Scientist: The target is a tautomerase cis-CaaD-like domain-containing protein from Marinomonas: MSLLAHETKHWPLMLAIAKGKPTMEQHVESLTHWDNWFADEKPIHVIRFFDDADSLHPPSGAGKVTKTWMSEGANNKFRTFIKHMMIVVPEDQYERMKNMSVTKVFGIPGGIFPSTDDAFEWLAQQPDTDAFDHDDAWRNGIQETIRAHLAEEQPK

The starting nanobody, numbered sequentially along its chain, is: QVQLVESGGGLVQPGGSLRLSCAASGFTFSSYYMTWVRQAPGKGPEWIAVIEPGGDADRTDSTKGRFTISRDNAKNTLYLQMTSLKPEDTALYYCAKDEIIGGLLGNDYRGPGTQVTVSS

Backbone model:
Amino acid sequence: MSLLAHETKHWPLMLAIAKGKPTMEQHVESLTHWDNWFADEKPIHVIRFFDDADSLHPPSGAGKVTKTWMSEGANNKFRTFIKHMMIVVPEDQYERMKNMSVTKVFGIPGGIFPSTDDAFEWLAQQPDTDAFDHDDAWRNGIQETIRAHLAEEQPK
Amino acid sequence: QVQLVESGGGLVQPGGSLRLSCAASGFTFSSYYMTWVRQAPGKGPEWIAVIEPGGDADRTDSTKGRFTISRDNAKNTLYLQMTSLKPEDTALYYCAKDEIIGGLLGNDYRGPGTQVTVSS
């Protein structure tokens, strides 16, 4: 079944973790998580992790919901509070997505990566990352959090 | 080499109709969300309607159902059917190629637009 989880225990690094095609209910709930992330009005960094090709596709009808949410304030909050957005995609999706621009789409620094390791390497080269240790223990802790969420939401 | 070229604008009387077209090239048109956006003089941009790759469409409530987005994937063309036009619909109308990543949308590229002027 589908998973769309939100994790804050590595603040100021926020995680959105997806597997399978999200339902409209999951999509709408995810927007409230983003609103909660912005509510503290403090800088954050975001990893959006997509475990499979289906997780990259919104539910039917999500366009209006998302356009409305973005236009009613979320666009400005993205630019104000998100310092980096790293989008991790499955390896079989990377070739078609690698030339997409997070900066052009969302107006913030970021990138699309085939693995969390690639995202961590990119992040270590960016300004405004002094909050993070960038060592193996820190990276492994985040990767374990992702794996735990993926294991918890097994189909059937 | 993404290109979007709008056409079909012009001067029209209140209550009239127009059909805007957007010819797309340089990308796999059928794989993308597409959006019509308008911008009136001195105003910020306003999204009007969005259409999914599979053809499902949504529109902003502000037009009160008078505008309908559609697409023809075989012709790489996006359409906006506008009816019951009002002076407040006067704006530059442009189409946009949306990048969608996990349900979050943003405009990747937009065309230069076509002017719609509603005036008696």

Colleague: All structures and binding outcomes here are computed predictions, not measurements.

Scientist: The first trial is T35S in CDR1. The binder's T35 hydrogen-bonds to target K67 and rests against it. What is the impact on binding strength?

Colleague: Predicted binding strength decreases, so the starting design remains our template. The variant has no reliable pose, so I can only infer that threonine's methyl group helps position its hydroxyl toward the lysine.

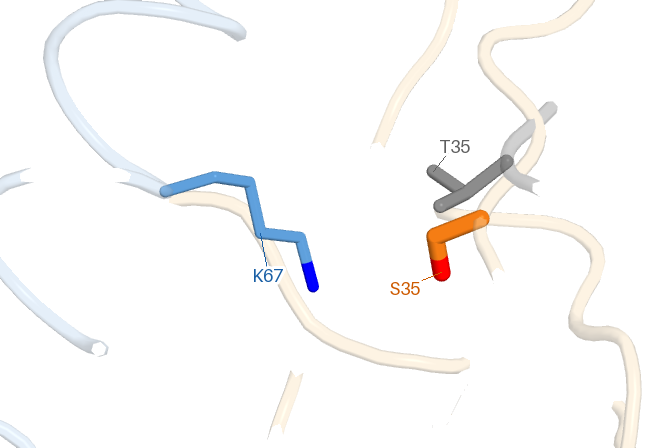
T35S beside target K67, with the old side chain gray, the new one orange and the target's residues blue. Each close-up shows one of several predicted models, with close polar atoms joined by dashes; some don't hold up in repeat predictions, and the text doesn't count them.

Scientist: Assume Y33S is introduced in CDR1, where the tyrosine lies against target P58. Is binding predicted to drop?

Colleague: Yes, it's predicted to drop. This variant can't be placed with confidence either. Aromatic rings pair well with proline, and serine may be too small to fill in.

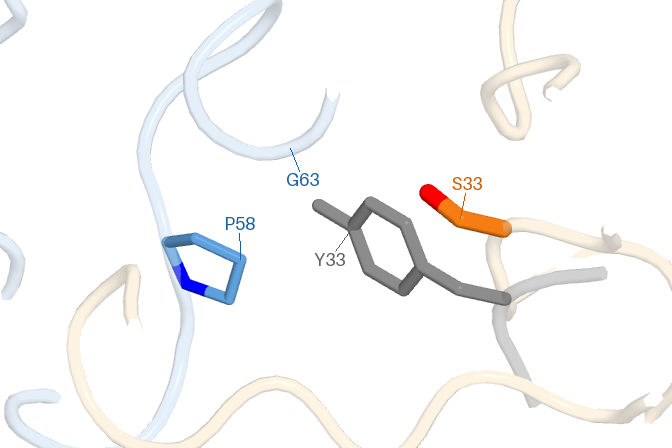
Y33S with target P58 and G63.

Scientist: In CDR2, D56 hydrogen-bonds to target S60. Does D56Y do anything to binding at all?

Colleague: Yes, it greatly strengthens predicted binding and becomes the template. The tyrosine gives up that bond and lies against target G61. Elsewhere, binder R59 gains a backbone hydrogen bond to target K64, and binder D108 a salt bridge to target K104. Glycine leaves the target loop's backbone exposed, which probably suits a flat ring.

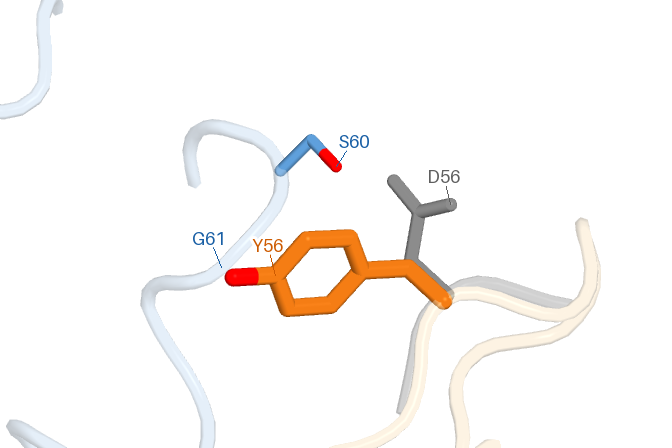
D56Y with target S60 and G61.

Scientist: Would Y56E, replacing that ring on target G61 with glutamate, count as affinity-maturing?

Colleague: No, it sharply erodes predicted affinity. E56 hydrogen-bonds to target S60 and binder Y33 regains its packing against target P58, but binder R59 loses its bond to target K64. Both acids reach S60 and both trail tyrosine, suggesting that covering this loop matters more than that hydrogen bond.

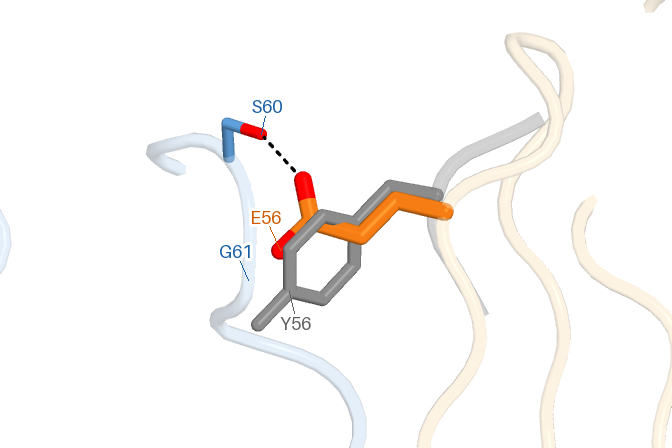
Y56E with target S60 and G61.

Scientist: D98 in CDR3 forms a salt bridge with target K67. Does D98W improve complementarity?

Colleague: No, modelled binding is far worse. Tryptophan contacts target G63 and K67, but the salt bridge is gone. Binder T35 also loses its hold on K67, and binder V50 its contact with G63. The bulky ring probably disrupts the lysine's surroundings while leaving its charge unpaired.

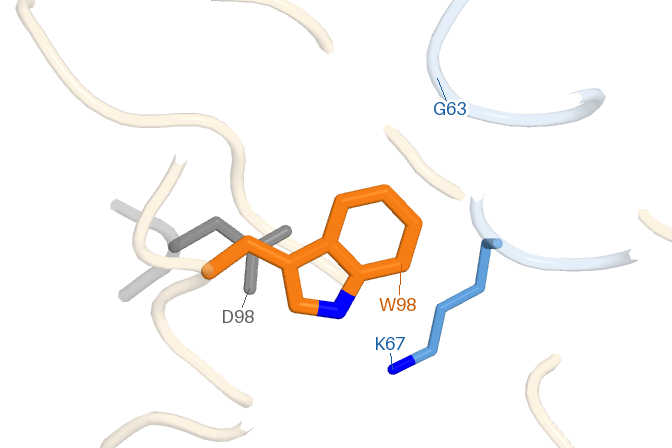
D98W with target G63 and K67.

Scientist: The binder's L104, in CDR3, nestles against target R48, F78 and F106. How does L104K affect binding strength?

Colleague: Predicted strength falls steeply. The lysine reaches target W34, R48, W69 and F106, bringing its positive charge close to that of R48. Repulsion and the cost of burying a charge in a largely aromatic pocket are the likely reasons.

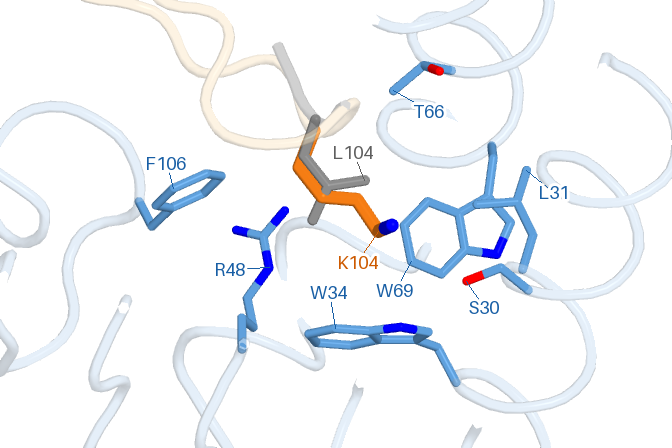
L104K among target residues including W34, R48, W69 and F106.

Scientist: Suppose the swap is G106F in CDR3, where glycine only grazes target V105. Is binding expected to drop?

Colleague: Yes, a large drop is predicted. Phenylalanine meets target M100, V105 and F106. Binder I101 trades target V105 for F50 and M97, binder G102 switches its backbone bond from target R48 to L56, and binder T35 loses its hydrogen bond to target K67. Accommodating the ring may cost more than its contacts return.

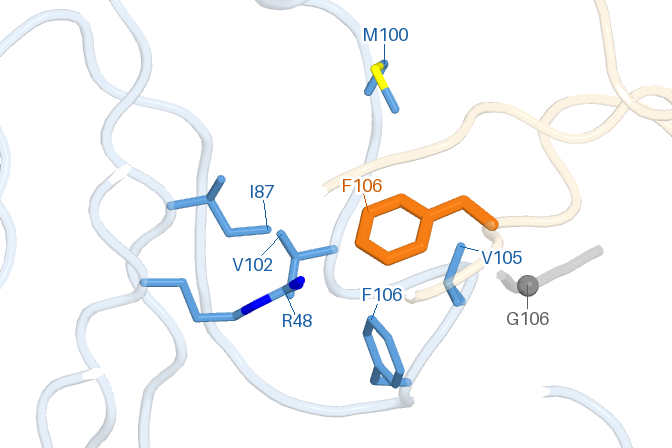
G106F with target residues including M100, V105 and F106.

Scientist: In this template, binder Y33 only brushes target P58, P59 and G63. Does Y33H make any difference?

Colleague: Yes, it weakens predicted binding. Histidine keeps just a faint contact with P58, although the backbones of binder G102 and G103 gain hydrogen bonds to target L56 and T66, respectively. The contacts don't explain the loss well, but both smaller replacements fare worse than tyrosine.

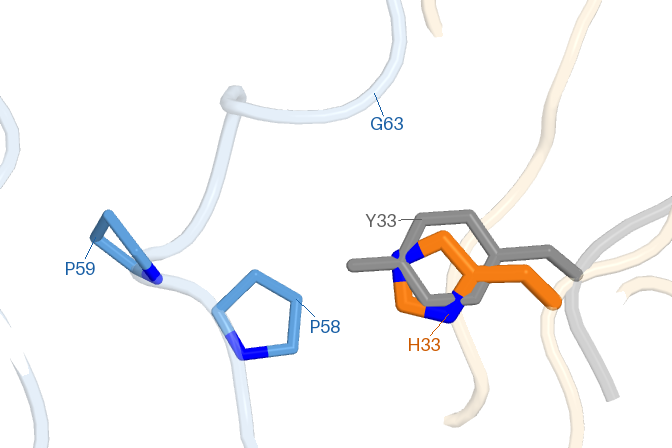
Y33H with target P58, P59 and G63.

Scientist: V50 in CDR2 sits against target G63 and K67. Would V50E mature affinity?

Colleague: No, computed affinity erodes badly, even though glutamate keeps the G63 contact and forms a salt bridge with K67. Binder T35 stops packing against that lysine, binder I101 exchanges target V105 and F106 for F50 and M97, and binder G102 gains a backbone bond to target L56. Since binder D98 already pairs with K67, another acid may be costly to bury.

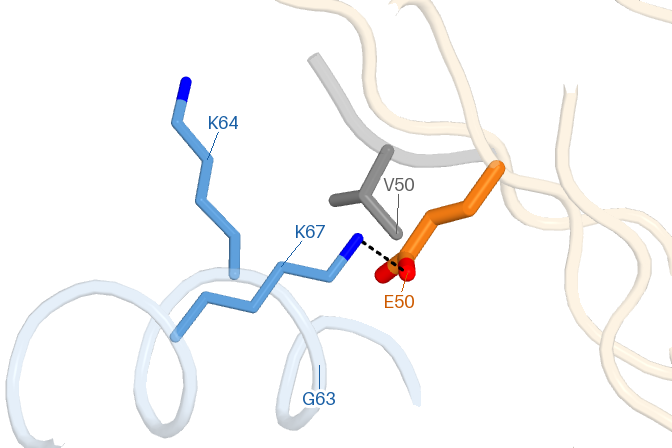
V50E with target G63, K64 and K67.

Scientist: D108 in CDR3 holds target K104 through a backbone hydrogen bond and a salt bridge. Does D108S make a better match?

Colleague: Yes, predicted binding improves, and the template now carries D56Y and D108S. Serine loses both interactions and scarcely reaches K104, so the contacts don't account for the gain. Perhaps that salt bridge doesn't repay the cost of drawing its charges out of water.

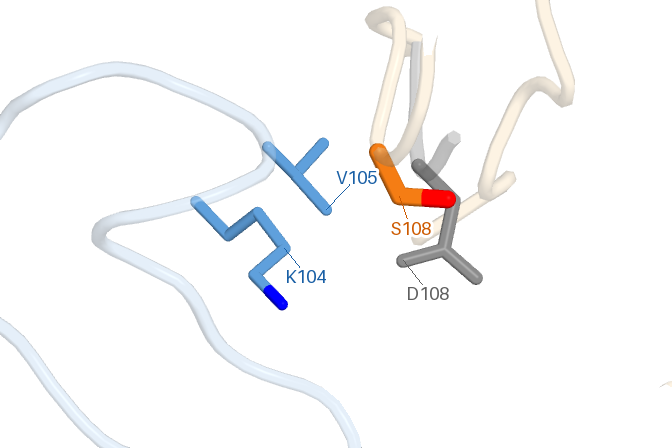
D108S with target K104 and V105.

Scientist: What is the impact of V50D, replacing the binder valine that contacts target G63 and K67?

Colleague: Predicted binding strength decreases greatly, and there is no dependable pose to inspect. With acids of both lengths faring badly, this position probably prefers a compact, nonpolar side chain.

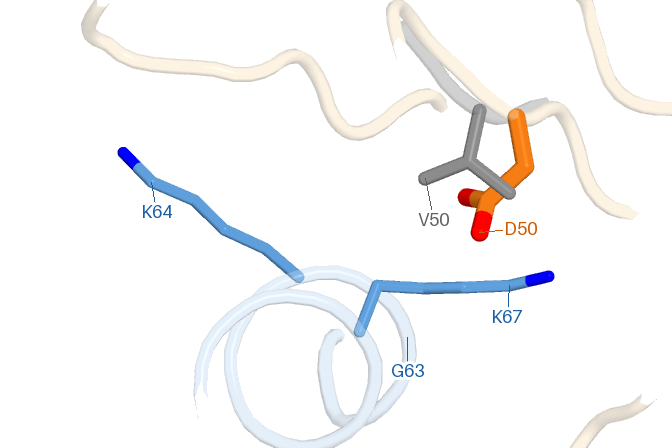
V50D with target G63, K64 and K67.

Scientist: N107 in CDR3 lightly touches target K67, K104 and V105. With N107T, is binding predicted to fall?

Colleague: No, it's predicted to stay about level, and the template keeps N107. Threonine just skims K104 and V105, so neither side chain seems to contribute much.

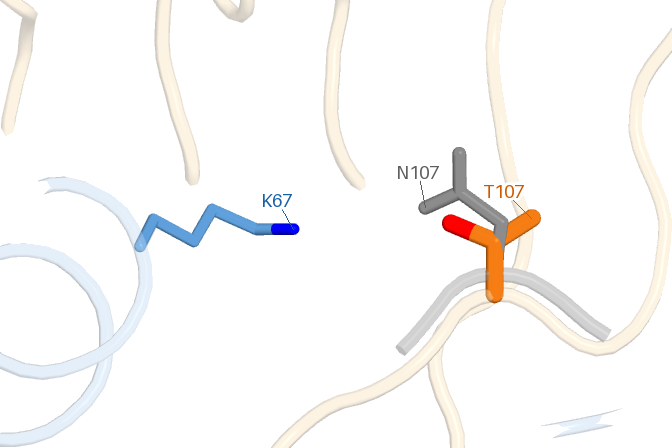
N107T with target K67.

Scientist: On the template carrying S108, binder G106 still only grazes target V105. Does G106F do anything in this trial?

Colleague: Yes, it weakens predicted binding, though by less than before. The ring lies against target V105 and F106, and binder Y33 gains packing against target P58. Losses on both templates suggest that CDR3 benefits from glycine's small size or backbone freedom here.

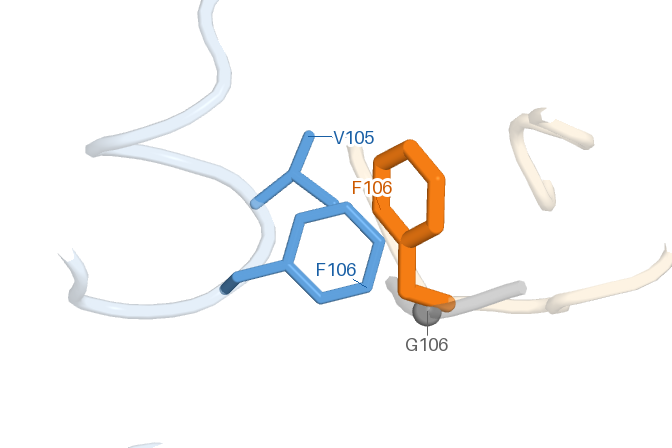
G106F with target V105 and F106.

Scientist: The backbone of G102 in CDR3 hydrogen-bonds to target R48. Would G102L be an affinity-maturing swap?

Colleague: No, predicted affinity is much lower. Leucine contacts target L4 and F50 in place of that bond, while binder T35 loses its hydrogen bond to target K67 and binder I101 loses target F106. A bulky side chain here probably keeps the loop from seating closely.

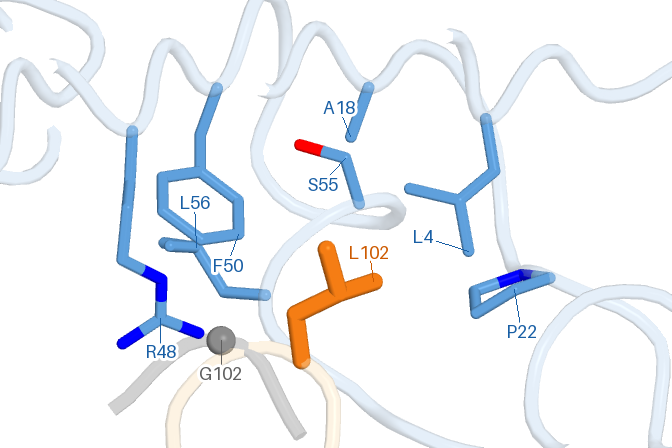
G102L with target residues including L4, R48, F50 and L56.

Scientist: E52 in CDR2 rests against target S60 and hydrogen-bonds to both S60 and the backbone of target G61. Does E52T improve the fit?

Colleague: No, modelled binding worsens severely. Its pose is too uncertain to assign contacts, but threonine is plausibly too short to make glutamate's bonds to that loop.

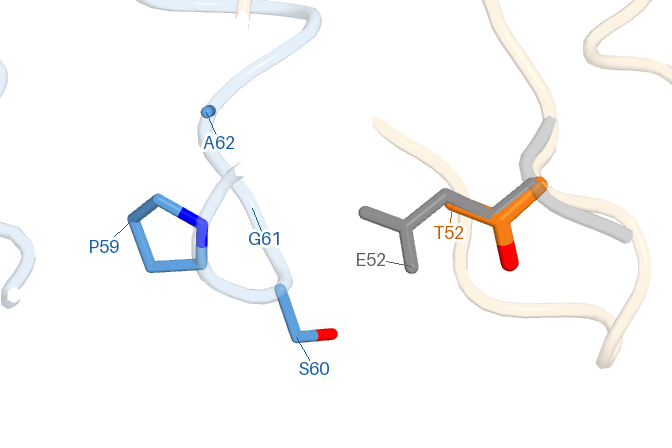
E52T laid onto the template's pose, with target P59, S60, G61 and A62.

Scientist: The binder's I100, in CDR3, leans on target P58. What does I100V do to binding strength?

Colleague: Predicted strength increases, and the swap joins the template. Valine keeps the P58 contact, binder I101 gains target F50, and binder G102 trades its bond to target R48 for one to the backbone of target L56. The smaller side chain may let CDR3 settle more comfortably, though similar shifts appear in losing variants and can't alone explain the gain.

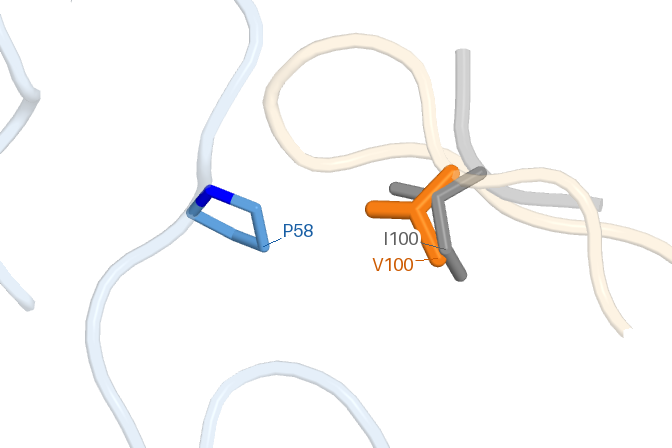
I100V with target P58.

Scientist: Which design ranks best overall?

Colleague: The one carrying D56Y, I100V and D108S, which has a confidently modelled interface and is predicted to bind far better than the start: QVQLVESGGGLVQPGGSLRLSCAASGFTFSSYYMTWVRQAPGKGPEWIAVIEPGGYADRTDSTKGRFTISRDNAKNTLYLQMTSLKPEDTALYYCAKDEVIGGLLGNSYRGPGTQVTVSS

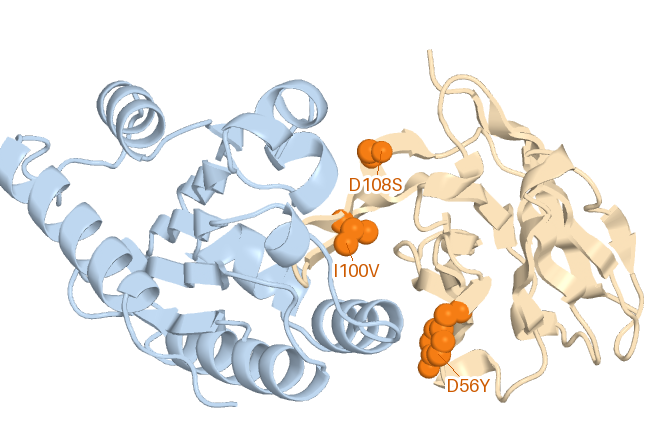
The final complex, with the target pale blue, the binder pale orange and side chains that differ from the start as orange spheres.

Scientist: So what does this target want from a binder?

Colleague: The predictions favor surrounding target K67 with binder T35 for hydrogen bonding, D98 for charge pairing and V50 for nonpolar packing. Along the target loop from P58 to G61, they favor the binder's long, acidic E52, tyrosines at 33 and 56, and valine over isoleucine at 100.

In CDR3, they favor hydrophobic L104 in the aromatic pocket beside target R48, glycines at 102 and 106, and serine over aspartate at 108. Binder W47, I101 and L105 add packing, and binder D61 pairs with target K64, though no swap tests them.

They disfavor an acid at binder position 50 or 56, a positive charge at 104, and bulk at 98, 102 or 106. An added contact or salt bridge is no guarantee of better predicted binding, especially when it disturbs the residues holding target K67.